The target is 8-oxo-dGTP diphosphatase from Clostridia.

Target sequence: MKKEVFVSAGLIFENGKVFATRRGACKYPYVAHKYEFPGGKIERGESAQDCVKRELKEELDMDVKVGSLFAVERFEYPDFIINLSVYECERLSDFTLKEHEECAFFSPSELNESEFAPADKEILATIKRVFGE

Starting minibinder sequence: MYEKDLEELIKVLQKFEKGDVSKKQVKKYDRLLRKLFKNKNEEAIKRLEELMKENGITRSFAYAVMDQVYRVIKESQ

Every structure and outcome here is a computational prediction of the interface, and none has been tested by experiment.

The first variant makes the swaps Lys23Leu and Arg71Met in the binder's second and fourth helices, and is predicted to be damaging. Leu23 keeps lysine's contact with the target's Phe6 and also reaches Glu4. Met71 still rests against the target's Glu122 but, being uncharged, gives up arginine's salt bridge to Glu73, which is the likelier cost. The starting design remains the parent sequence, the best so far and the basis for the next variant.

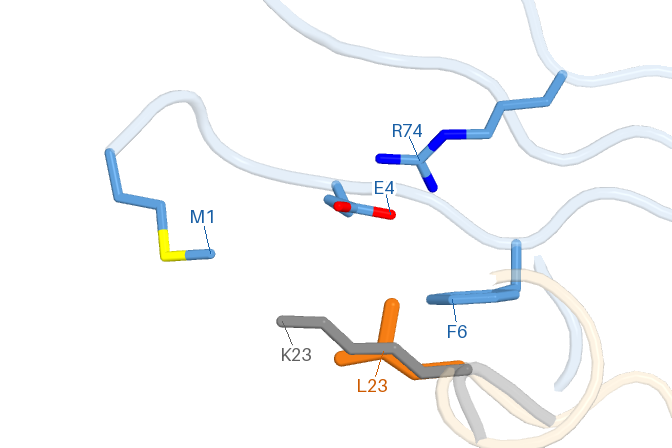
Lys23Leu near the target's Glu4, Phe6 and Arg74, with the old side chain gray, the new one orange and target residues blue. Throughout, dashed lines are the polar contacts of just the one model drawn; the text goes by what most predictions agree on, which may be fewer bonds.

Phe16Met in the first helix, with Asp30Ile in the second, is predicted to be highly advantageous. Met16 preserves the contact with the target's Val72, while Ile30 grazes Arg74 where aspartate had no lasting partner. The binder's Val26 and Lys27 now meet the target's Val72 and Arg74, respectively, although backbone hydrogen bonds involving its Tyr87, Gln49 and Val72 disappear. Closer seating of the second helix may explain the gain. Both swaps enter the parent sequence.

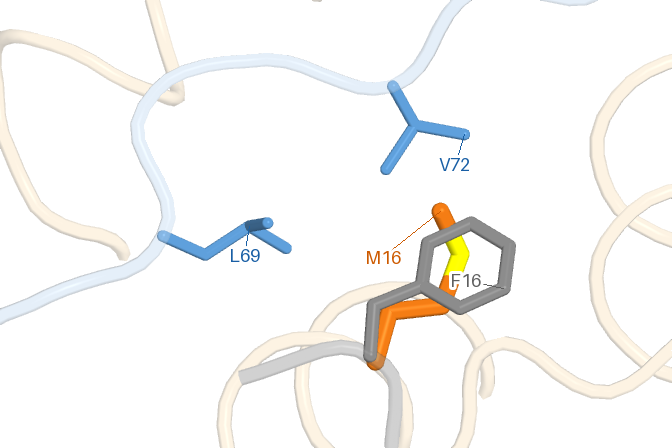
Phe16Met beside the target's Leu69 and Val72.

Combining Tyr29Arg with Ala64Ser is also predicted to be advantageous. Where Tyr29 lay against the target's Val72, Arg29 hydrogen-bonds to its backbone. Ser64, in the fourth helix, retains alanine's contact with the target's Ala71 and adds a hydrogen bond to the Phe70 backbone. The binder's Arg71 also gains a salt bridge to the target's Glu122. Satisfying exposed backbone groups on a target strand plausibly outweighs some lost packing at Val72, and both swaps are carried forward.

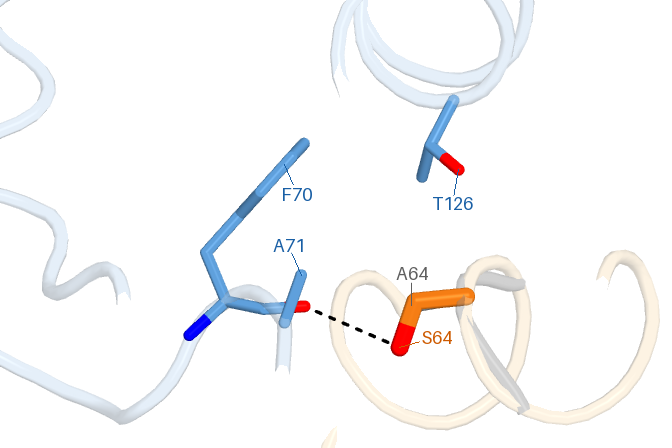
Ala64Ser with the target's Phe70, Ala71 and Thr126.

For Glu17Asp with Arg29Thr, the prediction is severely damaging. Binder position 17, in the first helix, only brushes the target's Leu69 with either acid. Thr29 loses arginine's hydrogen bond to the target's Val72 backbone, probably because it is too short, and the binder's Ser60 lets go of the target's Glu88 and Val130. The parent sequence stands.

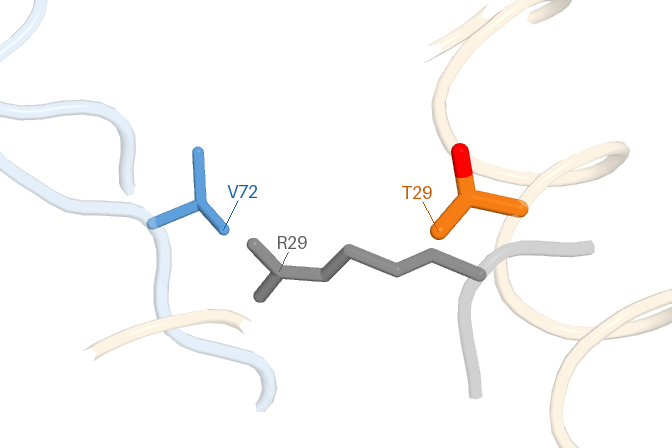
Arg29Thr next to the target's Val72.

Val26Ala and Phe61His together are predicted to be very damaging. In the second helix, Ala26 loses valine's contact with the target's Arg74 and only skims Phe6 and Asn83. In the fourth, His61 holds the target's Leu69 but not Ala71. New hydrogen bonds to the target's Phe70 backbone apparently cannot repay the loss of nonpolar packing, and neither swap is kept.

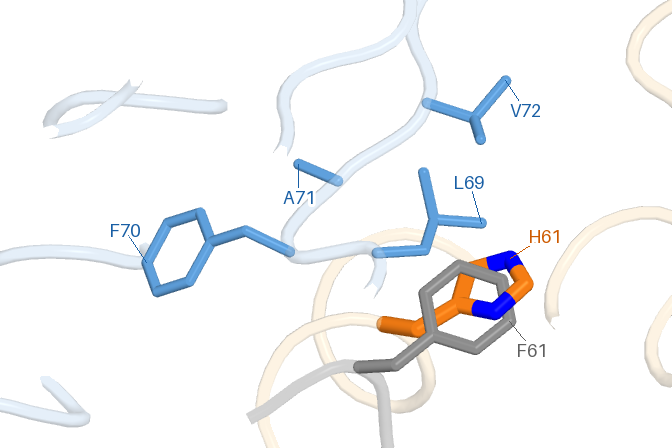
Phe61His along the target's Leu69, Phe70, Ala71 and Val72.

A variant carrying Val26Tyr and Arg29Leu is predicted to be damaging. Tyr26 spreads beyond the target's Arg74 to Phe6, Val72 and Asn83, and hydrogen-bonds to Ser85 and the Leu84 backbone. Leu29, however, cannot reproduce arginine's bond to the target's Val72 backbone, and the binder's Lys23 and Lys27 lose the target's Glu4 and Arg74, respectively. A richly connected new residue does not guarantee a better interface, and the parent sequence is unchanged.

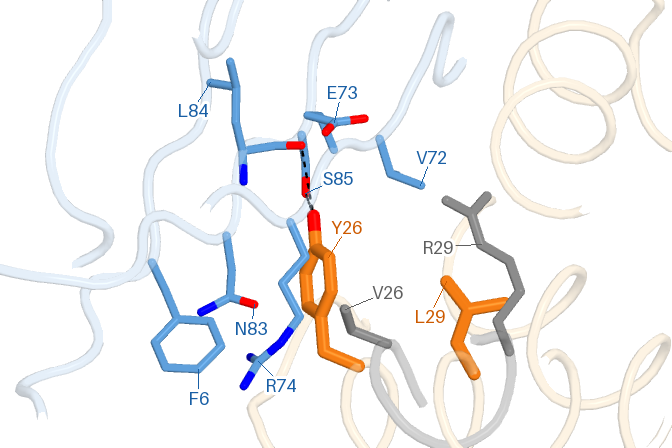
Val26Tyr and Arg29Leu among the target's Phe6, Val72, Arg74, Asn83, Leu84 and Ser85.

Lys23Leu paired with Ser60Arg is predicted to be tolerated, with no clear change. Leu23 still touches the target's Glu4 and Phe6 but forfeits the salt bridge lysine now makes to Glu4. In the fourth helix, Arg60 keeps serine's contacts with the target's Phe70 and Val130, extends to Phe131, and turns the hydrogen bond with Glu88 into a salt bridge. Gain and loss may cancel, and the parent sequence stays.

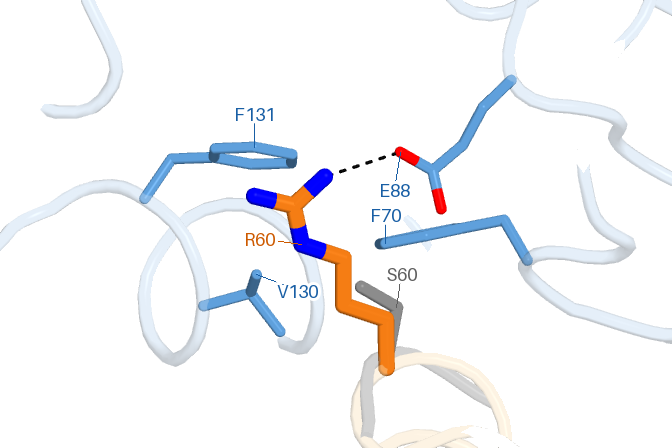
Ser60Arg with the target's Phe70, Glu88, Val130 and Phe131.

The fourth-helix swaps Tyr63Glu and Gln68Asn are predicted to be strongly damaging. Glu63 touches the target's Arg129 and Val130, as tyrosine did, and adds a salt bridge to Arg129. Asn68 keeps glutamine's hydrogen bond to the target's Glu73. These contacts do not explain the drop, though packing is lost at binder positions 23, 27 and 60. Both swaps are discarded.

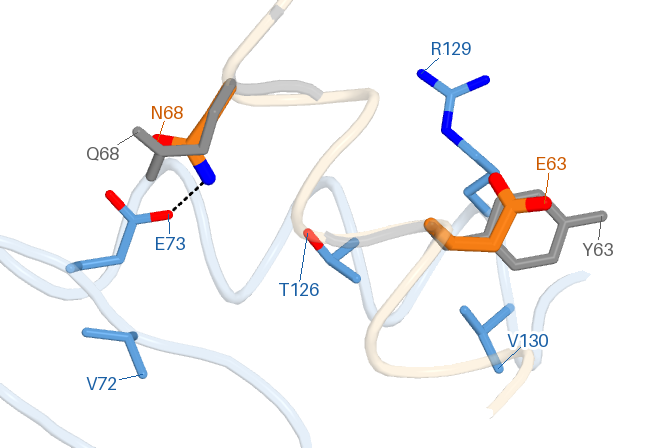
Tyr63Glu and Gln68Asn facing the target's Glu73, Arg129 and Val130.

Lys23Ile with Ile30Leu gives a variant predicted to be highly damaging. Ile23 retains the target's Phe6 but loses Glu4 entirely, and Leu30 only grazes Arg74, against which isoleucine now sits. The binder's Ser64 also loses its bond to the target's Phe70 backbone. Even modest changes in branching may alter how the helices settle, and the parent sequence is retained.

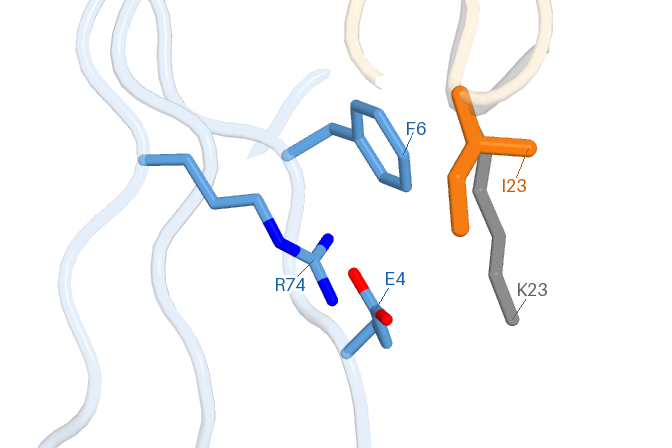
Lys23Ile near the target's Glu4, Phe6 and Arg74.

Lys23Gln, Lys24Glu and Ser64Ala are together predicted to be damaging. Gln23 stays on the target's Phe6 and trades the Glu4 salt bridge for a hydrogen bond, while the binder's Lys27 takes up a bridge to Glu4. Binder position 24 has no lasting target contact either way. Ala64 still meets the target's Ala71 but lacks the hydroxyl that bonded to the Phe70 backbone, a plausible cause of the decline. None is adopted.

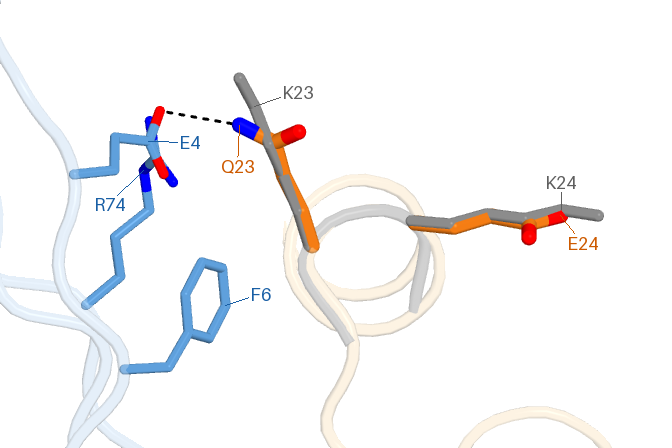
Lys23Gln and Lys24Glu with the target's Glu4, Phe6 and Arg74.

The combination of Val26Ile, Lys27Leu and Ser60His is predicted to be advantageous. Ile26 extends valine's reach from the target's Arg74 to Val72 and Asn83. Leu27 stays against Arg74 without lysine's like charge, although the binder's Lys23 now lies near that arginine. His60 keeps serine's hydrogen bond to the target's Glu88 and its contacts with Phe70 and Val130, while adding packing against Glu88 and Phe131. The binder's Gln68 also regains its bond to the target's Val72 backbone. Fuller packing with polar bonds intact probably helps, and all three swaps join the parent sequence.

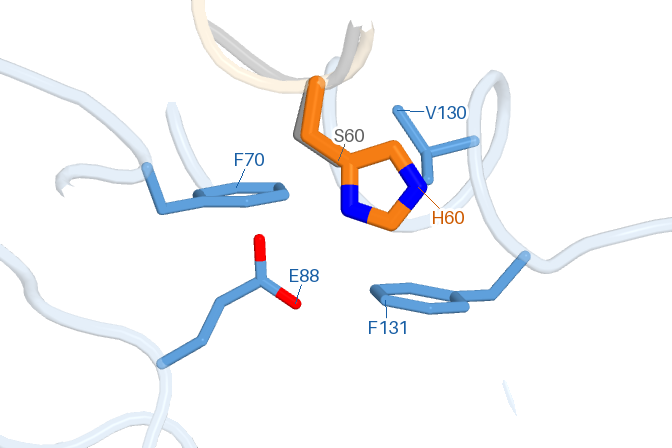
Ser60His among the target's Phe70, Glu88, Val130 and Phe131.

With Thr58Met and Ser64Val, the predicted effect is severely damaging. The model cannot place this binder reliably, so its new contacts are unknown. In the parent sequence, the loop residue Thr58 only skims the target's Ser68 and Leu69, whereas Ser64 bonds to the Phe70 backbone. Valine has no hydroxyl for that bond, and its branch may crowd the strand. The variant is set aside.

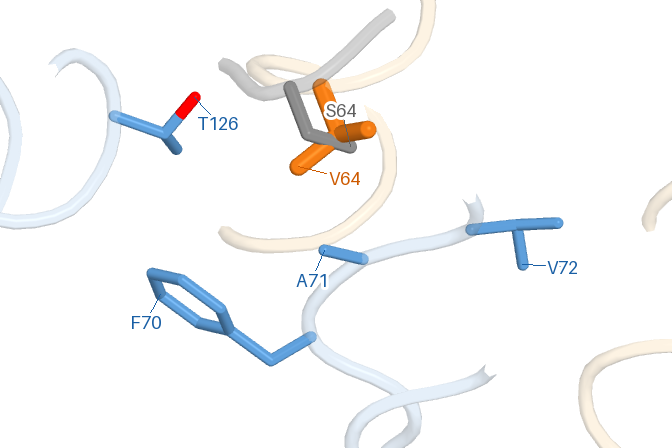
Ser64Val beside the target's Phe70, Ala71, Val72 and Thr126.

Glu17Arg, Ile30Arg and Phe61Leu form a variant predicted to be damaging. Arg17 remains as peripheral to the target's Leu69 as glutamate was. Arg30 replaces isoleucine's packing against the target's Arg74 with a nearby like charge, and Leu61 keeps the target's Leu69 but loses Ala71. Repulsion and reduced coverage could both contribute, and the parent sequence holds.

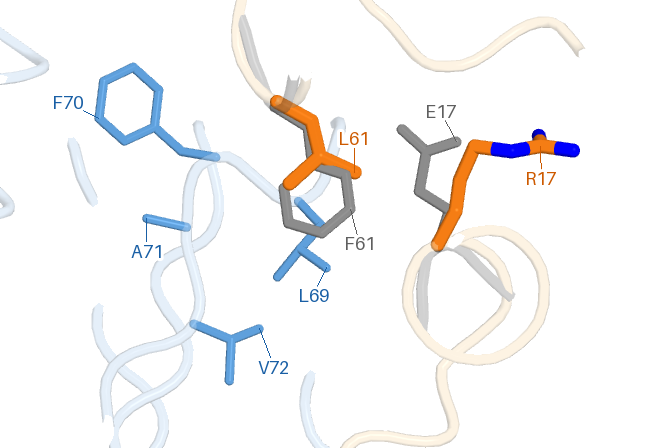
Phe61Leu and Glu17Arg with the target's Leu69, Phe70, Ala71 and Val72.

Pairing Lys23Ala with His60Leu is predicted to be damaging. Ala23 keeps the target's Phe6 and removes the like charge near Arg74, but loses Glu4. Leu60 lies against the target's Phe70 and Glu88, yet gives up Val130, Phe131 and the hydrogen bond to Glu88. This partly charged patch seems to need more than a nonpolar filler, and neither swap is retained.

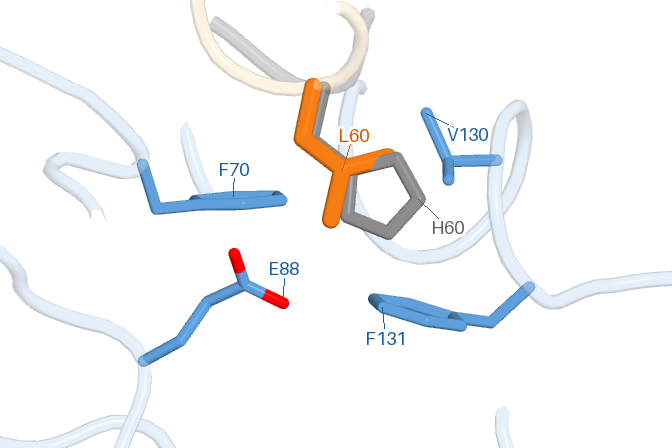
His60Leu near the target's Phe70, Glu88, Val130 and Phe131.

Ile30Met with Phe61Ser is predicted to be very damaging. Met30 preserves the contact with the target's Arg74, but Ser61 merely brushes Leu69 and Phe70, where phenylalanine covered Leu69 and Ala71. The binder's Arg29, Ser64 and Gln68 lose hydrogen bonds as well, suggesting that the ring helps hold the wider interface in position. The parent sequence is kept.

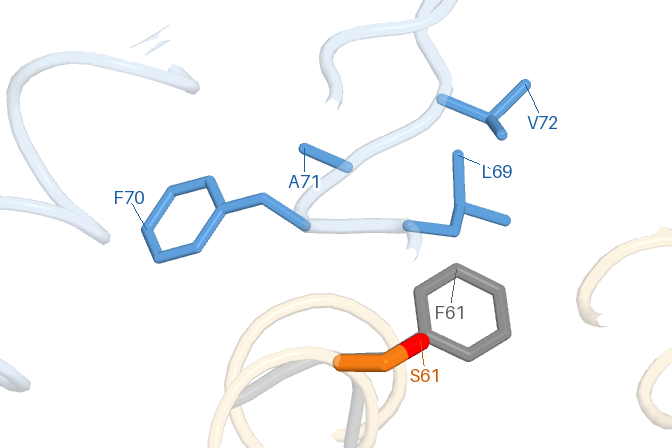
Phe61Ser along the target's Leu69, Phe70, Ala71 and Val72.

For Gly19Arg, Lys23Arg and Phe61Val, the prediction is strongly damaging, and no dependable binding arrangement emerges. In the parent sequence, Gly19 sits in a loop just touching the target's Gln49 and Tyr87, Lys23 pairs with Glu4, and Phe61 covers Leu69 and Ala71. Added bulk in the loop or loss of the ring could be responsible, but the causes cannot be separated. The swaps are dropped.

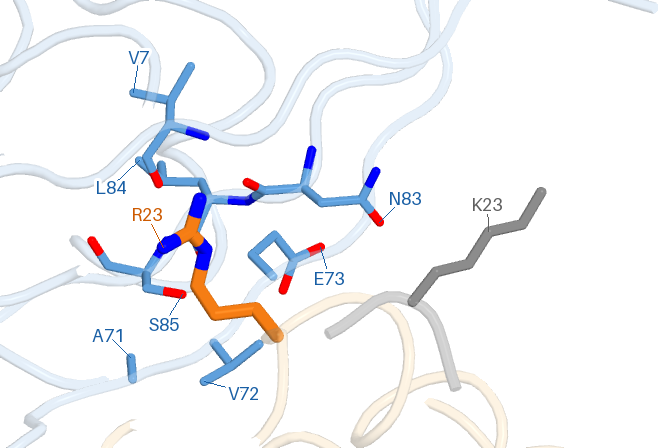
Lys23Arg, with the variant laid onto the parent sequence's pose, near the target's Val72, Glu73, Asn83 and Ser85.

Glu17Val with Ser64Lys is predicted to be highly damaging, again leaving the binder's placement uncertain. Glu17 had only marginal contact with the target's Leu69, so suspicion falls on Lys64. A long, charged side chain may not fit where serine nestled against the target's Ala71 and the Phe70 backbone. The parent sequence does not change.

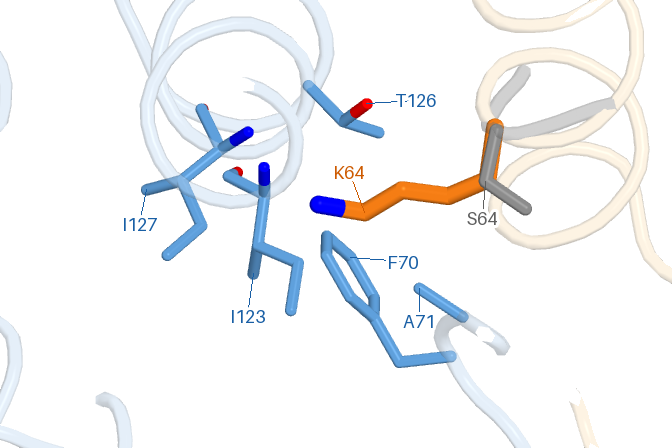
Ser64Lys, with the variant laid onto the parent sequence's pose, among the target's Phe70, Ala71, Ile123, Thr126 and Ile127.

The best design overall carries Phe16Met, Val26Ile, Lys27Leu, Tyr29Arg, Asp30Ile, Ser60His and Ala64Ser. Its interface is confidently modelled and predicted to be far better than the starting one.

Final sequence: MYEKDLEELIKVLQKMEKGDVSKKQILKRIRLLRKLFKNKNEEAIKRLEELMKENGITRHFAYSVMDQVYRVIKESQ

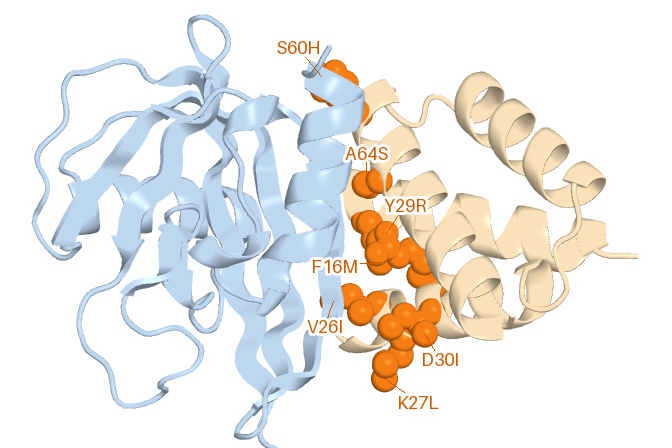
The whole final complex, with the target pale blue, the binder pale orange and side chains that differ from the start as orange spheres.

Because the swaps come in groups, preferences at single positions remain inferences. The predictions favor a binder that covers the target's strand region from Leu69 to Arg74 with nonpolar side chains while hydrogen-bonding to its backbone. On the binder, that means an aromatic Phe61 over the target's Leu69 and Ala71, Met16 against Val72, and aliphatic Ile26, Leu27 and Ile30 around Arg74. The target's backbone is best served by a small hydroxyl-bearing Ser64 at Phe70 and a long donor such as Arg29 at Val72.

Around this core, the predictions favor a polar residue with some reach at binder position 60, such as histidine, to bond with the target's Glu88 while touching Phe70, Val130 and Phe131. The binder's Tyr63 covers the target's Arg129 and Val130, Asp67 meets Thr126 and Arg129, Gln68 bonds to Glu73, and Arg71 bridges Glu73 and Glu122. Lys23 pairs with the target's Glu4, though leucine is tolerated there alongside Arg60. The predictions argue against shrinking Phe61, enlarging Ser64 or removing its hydroxyl, stripping the long donor from position 29 or the charge from position 71, and adding positive charge beside the target's Arg74.